# Tuning a nanobody against a DUF4258 protein

The target was a DUF4258 domain-containing protein from Gammaproteobacteria.

Target sequence: MRPDCSSVIFSGHAVTRMFERSITKEEVMKAVALGEVIRFYPDDRPHPSYLMLWKGQGRVLHVVLARDEGTGACYIITVYQPSLEIWDSDYRNRRK

Starting nanobody, numbered sequentially along the chain: QVQLQESGGGLVQPGGSLRLSCAASGFTIEDYNMYWVRQAPEKGLEWVSTIFTGGGNPYYKDSVKGRFTVSRDNAKNTLYLQMNSLKPEDAAQYYCATINYEGVRERYRGQGTQVTVSS

A model of the two together, with the target as the first chain:
């Protein structure tokens, strides 16, 4: 189920990882808006969490966010480029 | 190896206070959202509090808001839960926890510490 984010908030951890990994806010915003939900964690608290997959502009990103269901605010937990050492070639499933 | 070790539980009277500690090793708590959860007999795990990376205001379950305060000491790699005005319904095994979302999502939780509230 796609998160319907009314706003997007970046944690200090997420900002640090974006800087370390040369990932722009624009890319993250595109991943949130256009990405595919490949995992949903409805029991995460205080808010449910989503793993988004986005492929574009020569990049593949995984974006983890939590969505406050009361306000629609989405908090970016972390962002990384998935490694094929861990993920299958589709970046959706772990390698066996 | 990731480890979480809770301590500071005990027996208190209603209205009393306890401070729980959670010593972490194998990872830096500053880099992860940290959680307190609890389990009373015959009940499932119940979320209590979350402290986010980046130092924003913590979140609390409604029934503990105003009575419990979560904090962390990054230099000691330790998470705390200050519990004031304790009630019988707060009696439970308390666990600190975290989730690593990068690569493979993994949950980590300690063995817990028991809080008993009785007159």

Every structure and every effect on binding described here was computed rather than measured.

## Round 1: Y101I/G103L/R105W

Replacing three CDR3 residues at once, Y101I/G103L/R105W, had a strongly negative predicted effect. Originally, Y101 lay against the target's Y41, V64 and I77 and hydrogen-bonded to its D44 and S49. The G103 backbone bonded to target Y80, while R105 rested on target Y41 and formed a salt bridge with D44. The variant could not be placed reliably, and no single replacement could be blamed. The start remained the running best.

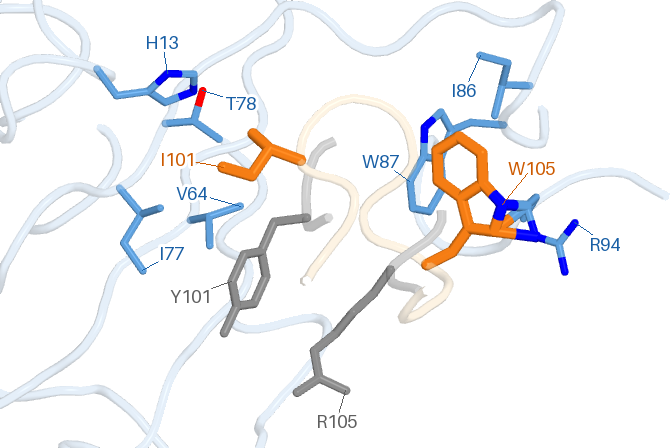
Y101I/R105W near target H13, V64, I77 and W87, with old side chains gray, new ones orange and target residues blue. Here and below, any dashes link polar atoms that lie close in one sampled model; the discussion ignores those that don't recur across predictions.

## Round 2: Y35Q

For Y35Q, in CDR1, the predicted effect was strongly negative. The tyrosine had only grazed target R45, and the variant had no dependable pose, so contacts did not explain the result. The ring may have supported the nanobody's own structure.

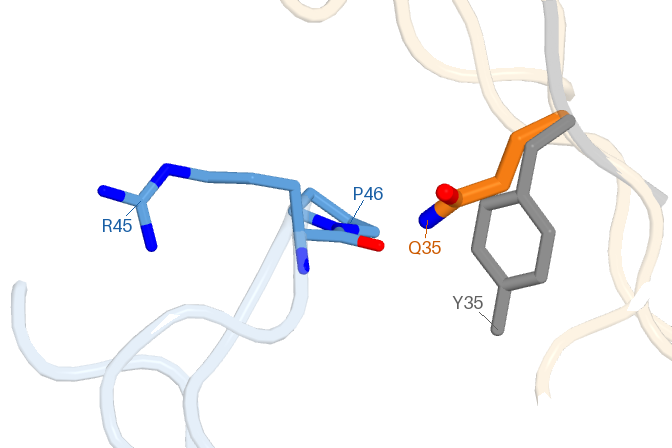
Y35Q laid onto the earlier design's pose, beside target R45 and P46.

## Round 3: G103H

G103H, in CDR3, was predicted to be about neutral. Histidine kept the backbone hydrogen bond to target Y80 and added packing against Y80 and I86. Elsewhere, the binder's T50 and Y101 lost hydrogen bonds to target R45 and D44, respectively, and its V104 left target R94. Gains and losses may have cancelled, and glycine stayed.

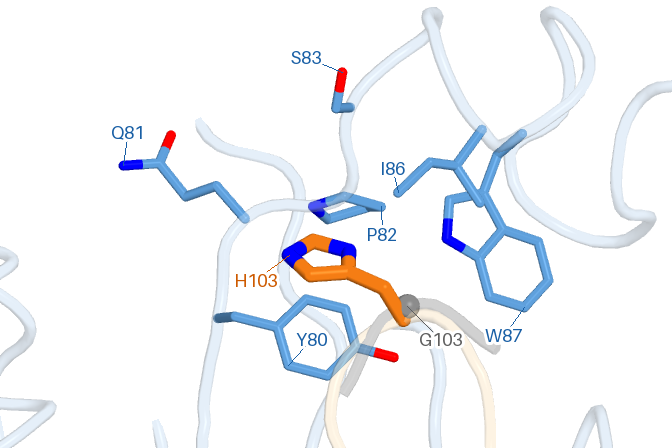
G103H with target Y80, Q81, P82, S83, I86 and W87.

## Round 4: Y35I/F52L/T53S

Y35I/F52L/T53S, spanning CDR1 and CDR2, had a negative predicted effect. In the running best, Y35 brushed target R45, F52 leaned on target P46, and T53 sat against target H13. Each replacement shrank a side chain, but without a trustworthy model of the complex, the loss could not be traced to any contact.

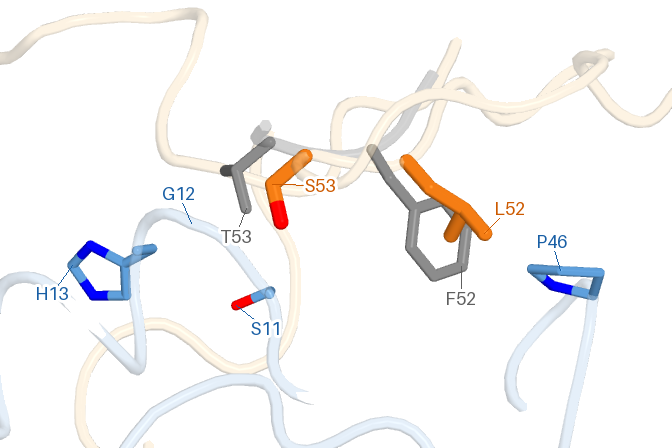
F52L/T53S near target S11, G12, H13 and P46.

## Round 5: F52N/Y59E/R107K

The predicted effect of F52N/Y59E/R107K was negative. In CDR2, N52 gave up phenylalanine's contact with target P46. E59 still touched that proline but lacked tyrosine's packing on target H47 and hydrogen bond to target Y75. In CDR3, K107 lost arginine's faint contact with target D44. Losing the Y59 ring was a plausible cause, though it was never tested alone.

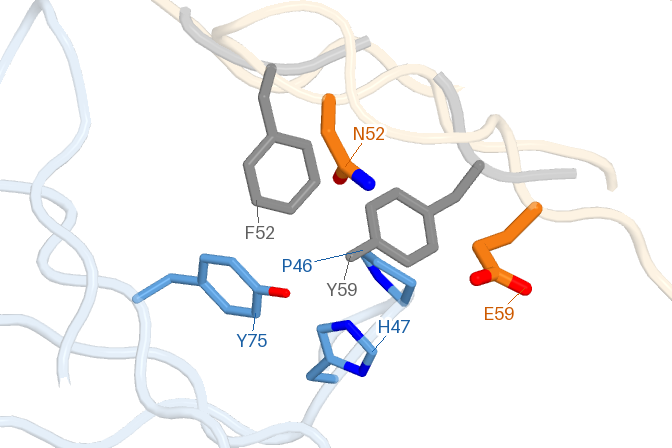
F52N/Y59E beside target P46, H47 and Y75.

## Round 6: Y101W

Y101W, in CDR3, had a positive predicted effect and became the running best. Tryptophan kept the contacts with target Y41, V64 and I77, and lay against S49 in place of tyrosine's hydrogen bonds to D44 and S49. Nearby, the binder's G103 gained a backbone bond to target W87, while its E102 came off target Y80. The broader ring probably covered this largely nonpolar patch well enough to outweigh the missing hydroxyl.

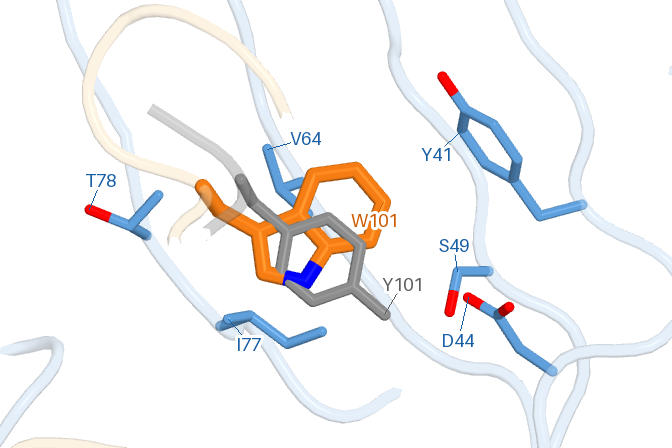
Y101W among target Y41, D44, S49, V64, I77 and T78.

## Round 7: D31E

Lengthening a CDR1 acid with D31E left predicted binding essentially unchanged. In the running best, D31 made a backbone hydrogen bond to target H13; glutamate instead formed a salt bridge with target R17. This looked like an even trade of polar contacts, and aspartate was retained.

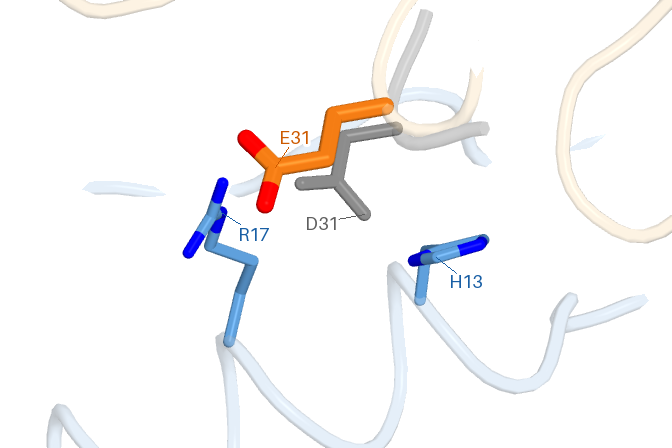
D31E next to target H13 and R17.

## Round 8: T50L/V104G/R105Y

With T50L/V104G/R105Y, the predicted effect was strongly negative. T50, in CDR2, had touched target P46. In CDR3, V104 had rested on target R94, and R105 had engaged target Y41 and D44. Glycine offers no side chain for packing and tyrosine no positive charge for a salt bridge, but no reliable pose emerged to show what mattered.

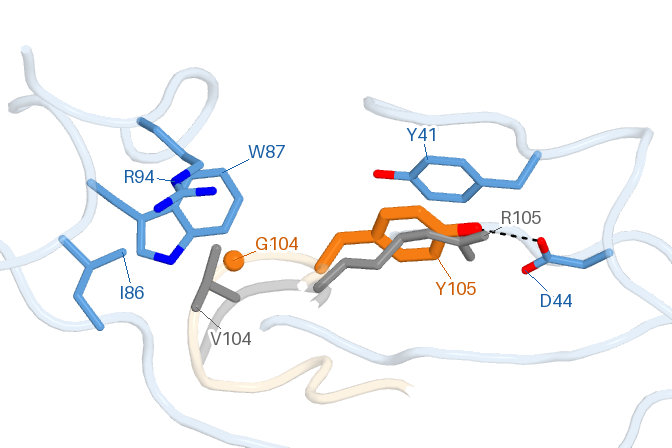
V104G/R105Y with target Y41, D44, I86, W87 and R94.

## Round 9: D31I

D31I put a hydrophobic residue into CDR1, with a negative predicted effect. Isoleucine preserved the backbone bond to target H13 and added packing there. In CDR3, however, W101 lost contact with target I77 and E102 stopped packing against target T78. An acid may have suited the neighborhood of target H13 and R17 better, consistent with glutamate being tolerated.

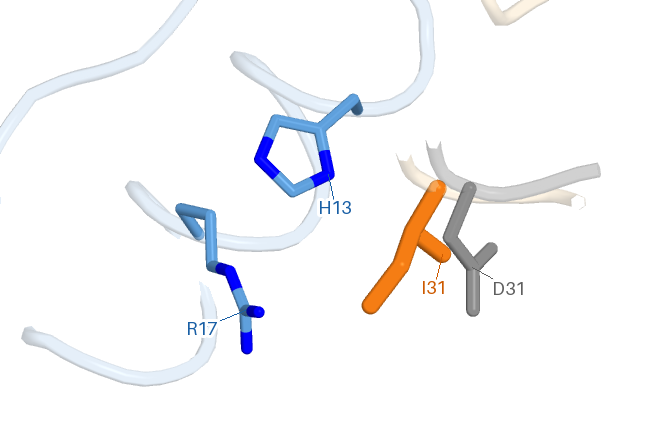
D31I next to target H13 and R17.

## Round 10: E102N

The CDR3 replacement E102N had a strongly negative predicted effect. Glutamate had formed a salt bridge with target R21, hydrogen-bonded to T78, and lain along R17 and T78. Asparagine scarcely reached R21, and the binder's W101 also lost target I77. A shorter, uncharged side chain seemed a poor match for these helical arginines.

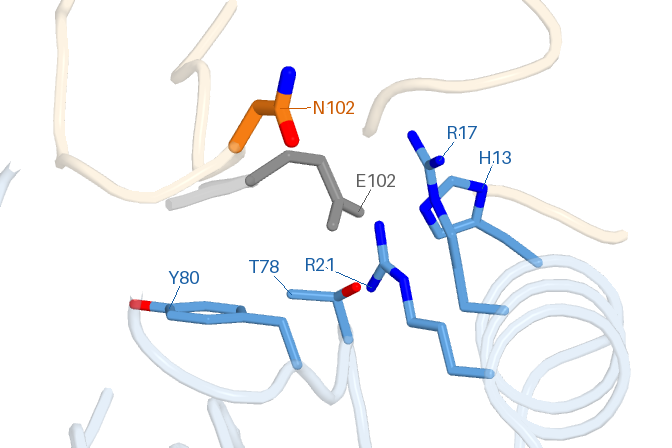
E102N among target H13, R17, R21, T78 and Y80.

## Round 11: W101I

When W101I removed the CDR3 tryptophan, the predicted effect was strongly negative. Isoleucine touched target V64, I77 and T78 but no longer Y41 or S49. The binder also lost hydrogen bonds from Y59 to target H47 and from G103 to target W87, although its E102 gained packing on target Y80. Hydrophobicity alone was apparently insufficient without the reach of an aromatic ring.

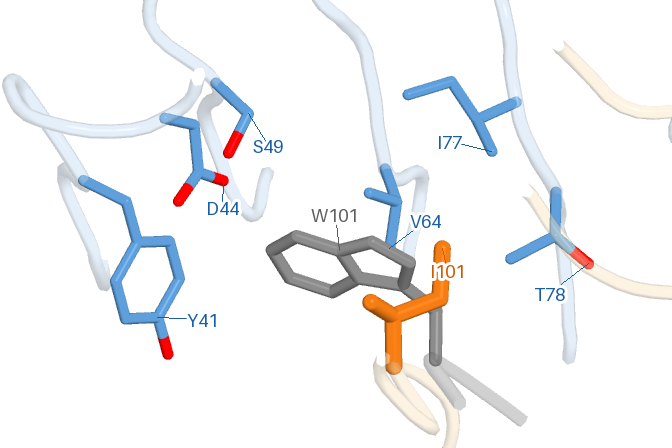
W101I among target Y41, D44, S49, V64, I77 and T78.

## Round 12: F52L

On its own, F52L in CDR2 had a roughly neutral predicted effect and was not kept. Phenylalanine had rested on target P46, whereas leucine made no lasting contact, suggesting that this packing was dispensable. It also hinted that the loss in round 4 involved the other replacements, though the background differed.

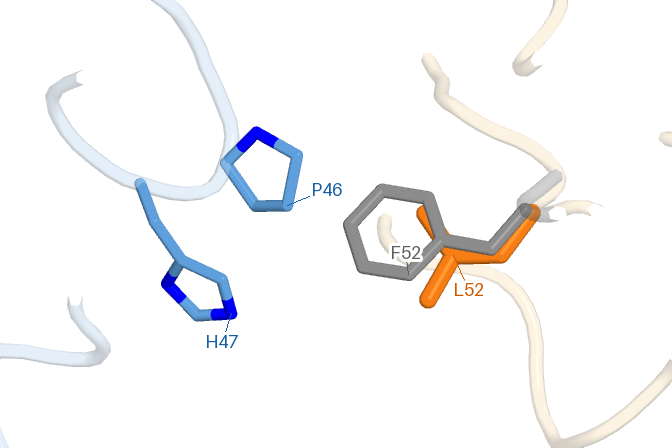
F52L beside target P46 and H47.

## Round 13: F52T

At the same position, F52T produced a positive predicted effect and joined Y101W in the running best. Like leucine, threonine let go of target P46 without finding another partner, so the contacts did not explain the gain. A small, beta-branched residue may have better suited the local shape of CDR2.

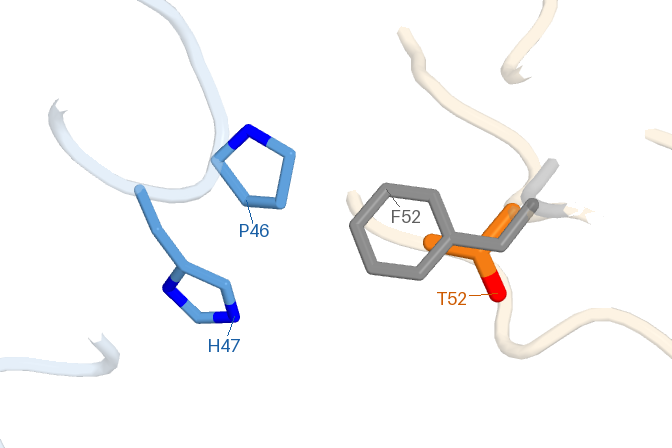
F52T beside target P46 and H47.

## Round 14: E30G/G103F/E106K

The predicted effect of E30G/G103F/E106K was positive, and all three were carried forward. Neither glutamate had held a steady contact; afterward G30, in CDR1, skimmed target H13, while K106, in CDR3, remained free. F103 lay against target I86, where glycine had made a backbone bond to target W87.

The neighbors rearranged too. Binder W101 gained a backbone bond to target Y80, and binder E102 gained packing on Y80 and a backbone bond to W87. Hydrogen bonds from binder T50 to target R45 and from E102 to target H13 disappeared, as did W101's contact with target I77. CDR3 may have settled more favorably, but the credit belonged to the set.

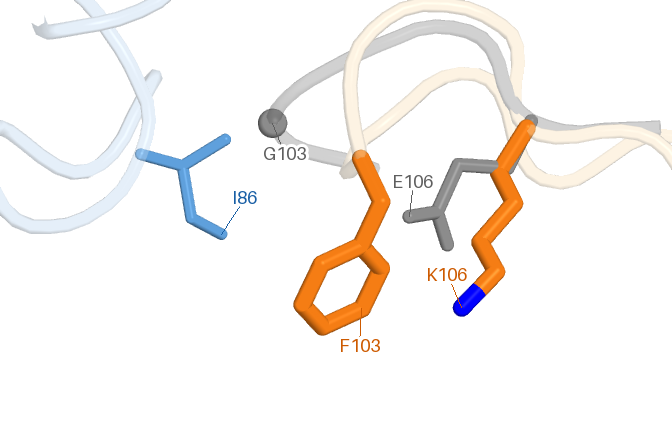
G103F/E106K with target I86, the old binder laid onto the new pose.

## Round 15: D31T/T50M/R105M

D31T/T50M/R105M changed a residue in each CDR, with a strongly negative predicted effect. D31 had touched and hydrogen-bonded to target H13, T50 had met target P46, and R105 had lain on target Y41 while pairing with D44. The variant's placement was uncertain. As in rounds 1 and 8, a large drop accompanied the loss of R105, but other replacements always came with it.

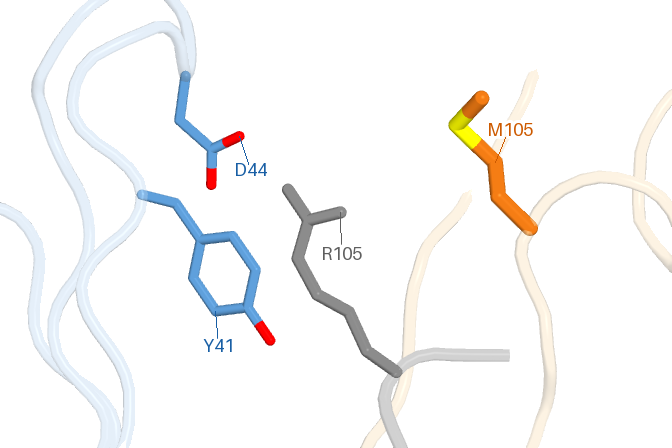
R105M laid onto the earlier design's pose, near target Y41 and D44.

## Round 16: E102D

Shortening the CDR3 acid with E102D gave a negative predicted effect. Aspartate kept the salt bridge to target R21, added another to R17, and hydrogen-bonded to H13 and T78, but gave up glutamate's contacts with Y80 and W87. Despite some new packing elsewhere, the binder's W101, F103 and V104 lost their respective contacts with target Y80, I86 and W87. Glutamate's extra length probably let the loop reach R21 while staying seated on that surface.

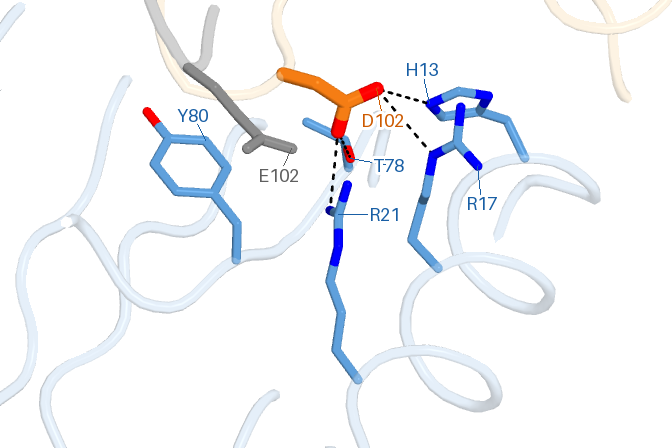
E102D among target H13, R17, R21, T78 and Y80.

## Round 17: V104D

For V104D, also in CDR3, the predicted effect was strongly negative. Valine had nestled against target W87 and R94; aspartate touched only R94 and formed no salt bridge with it. Backbone bonds from binder W101 to target Y80 and binder E102 to target W87 vanished, though E102 gained a hydrogen bond to target T78. The site appeared to favor a nonpolar partner despite its arginine.

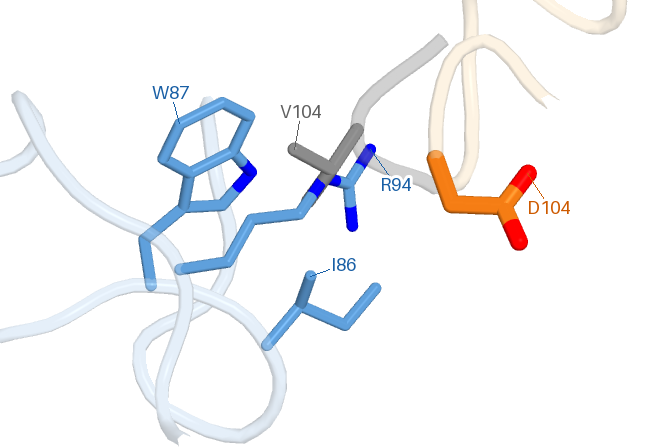
V104D with target I86, W87 and R94.

## Round 18: G54L

G54L added a side chain to CDR2, and its predicted effect was negative. Glycine had lightly touched target H13, while leucine lay against target S11. The binder regained contacts with target R45, I77 and H13, but its W47 left target P46, and its W101 and E102 lost their hold on target Y80. The added bulk, or the loss of glycine's flexibility, may have shifted the whole nanobody.

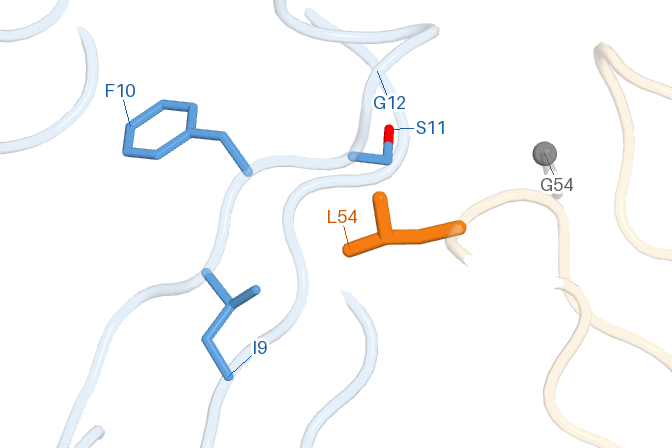
G54L near target I9, F10, S11 and G12, the old binder laid onto the new pose.

## The best design and what the target wants

The design from round 14 was the overall best, with predicted binding far better than the start's. It carried E30G/F52T/Y101W/G103F/E106K, and its interface was modelled with confidence.

Final sequence: QVQLQESGGGLVQPGGSLRLSCAASGFTIGDYNMYWVRQAPEKGLEWVSTITTGGGNPYYKDSVKGRFTVSRDNAKNTLYLQMNSLKPEDAAQYYCATINWEFVRKRYRGQGTQVTVSS

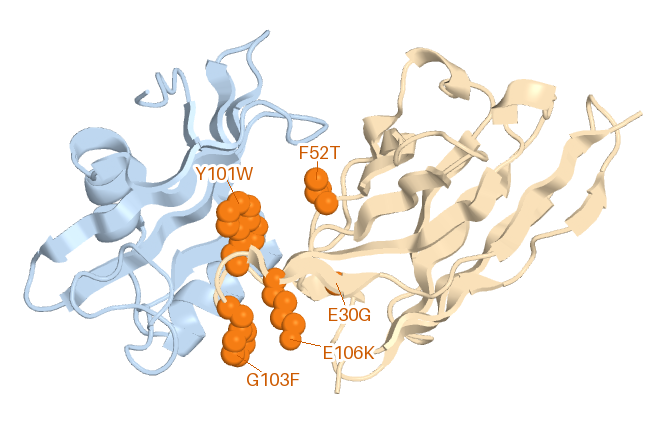
The final complex, with the target pale blue, the binder pale orange and side chains that differ from the start as orange spheres.

The predictions favored an interface carried by CDR3. Binder position 101 did best with a large aromatic, tryptophan, against target Y41, S49 and V64. Position 102 called for both the charge and the length of glutamate opposite target R21, and position 104 for a nonpolar side chain against target W87 and R94. Phenylalanine at 103, on target I86, and arginine at 105, paired with target D44, also belonged to the favored arrangement, though neither was tested in isolation.

Around that core, the best model placed the binder's framework W47, along with T50 and Y59, against target P46, and the binder's D31 and T53 against target H13. The predictions accepted either acid at binder position 31 and preferred threonine at 52, tyrosine at 35 and glycine at 54, even though those last three made little or no contact.

They argued against removing the ring at 35 or 101, shortening or neutralizing the acid at 102, placing an acid at 104, and adding hydrophobic bulk at 31 or 54. A new local contact was seldom favored when it loosened CDR3 elsewhere.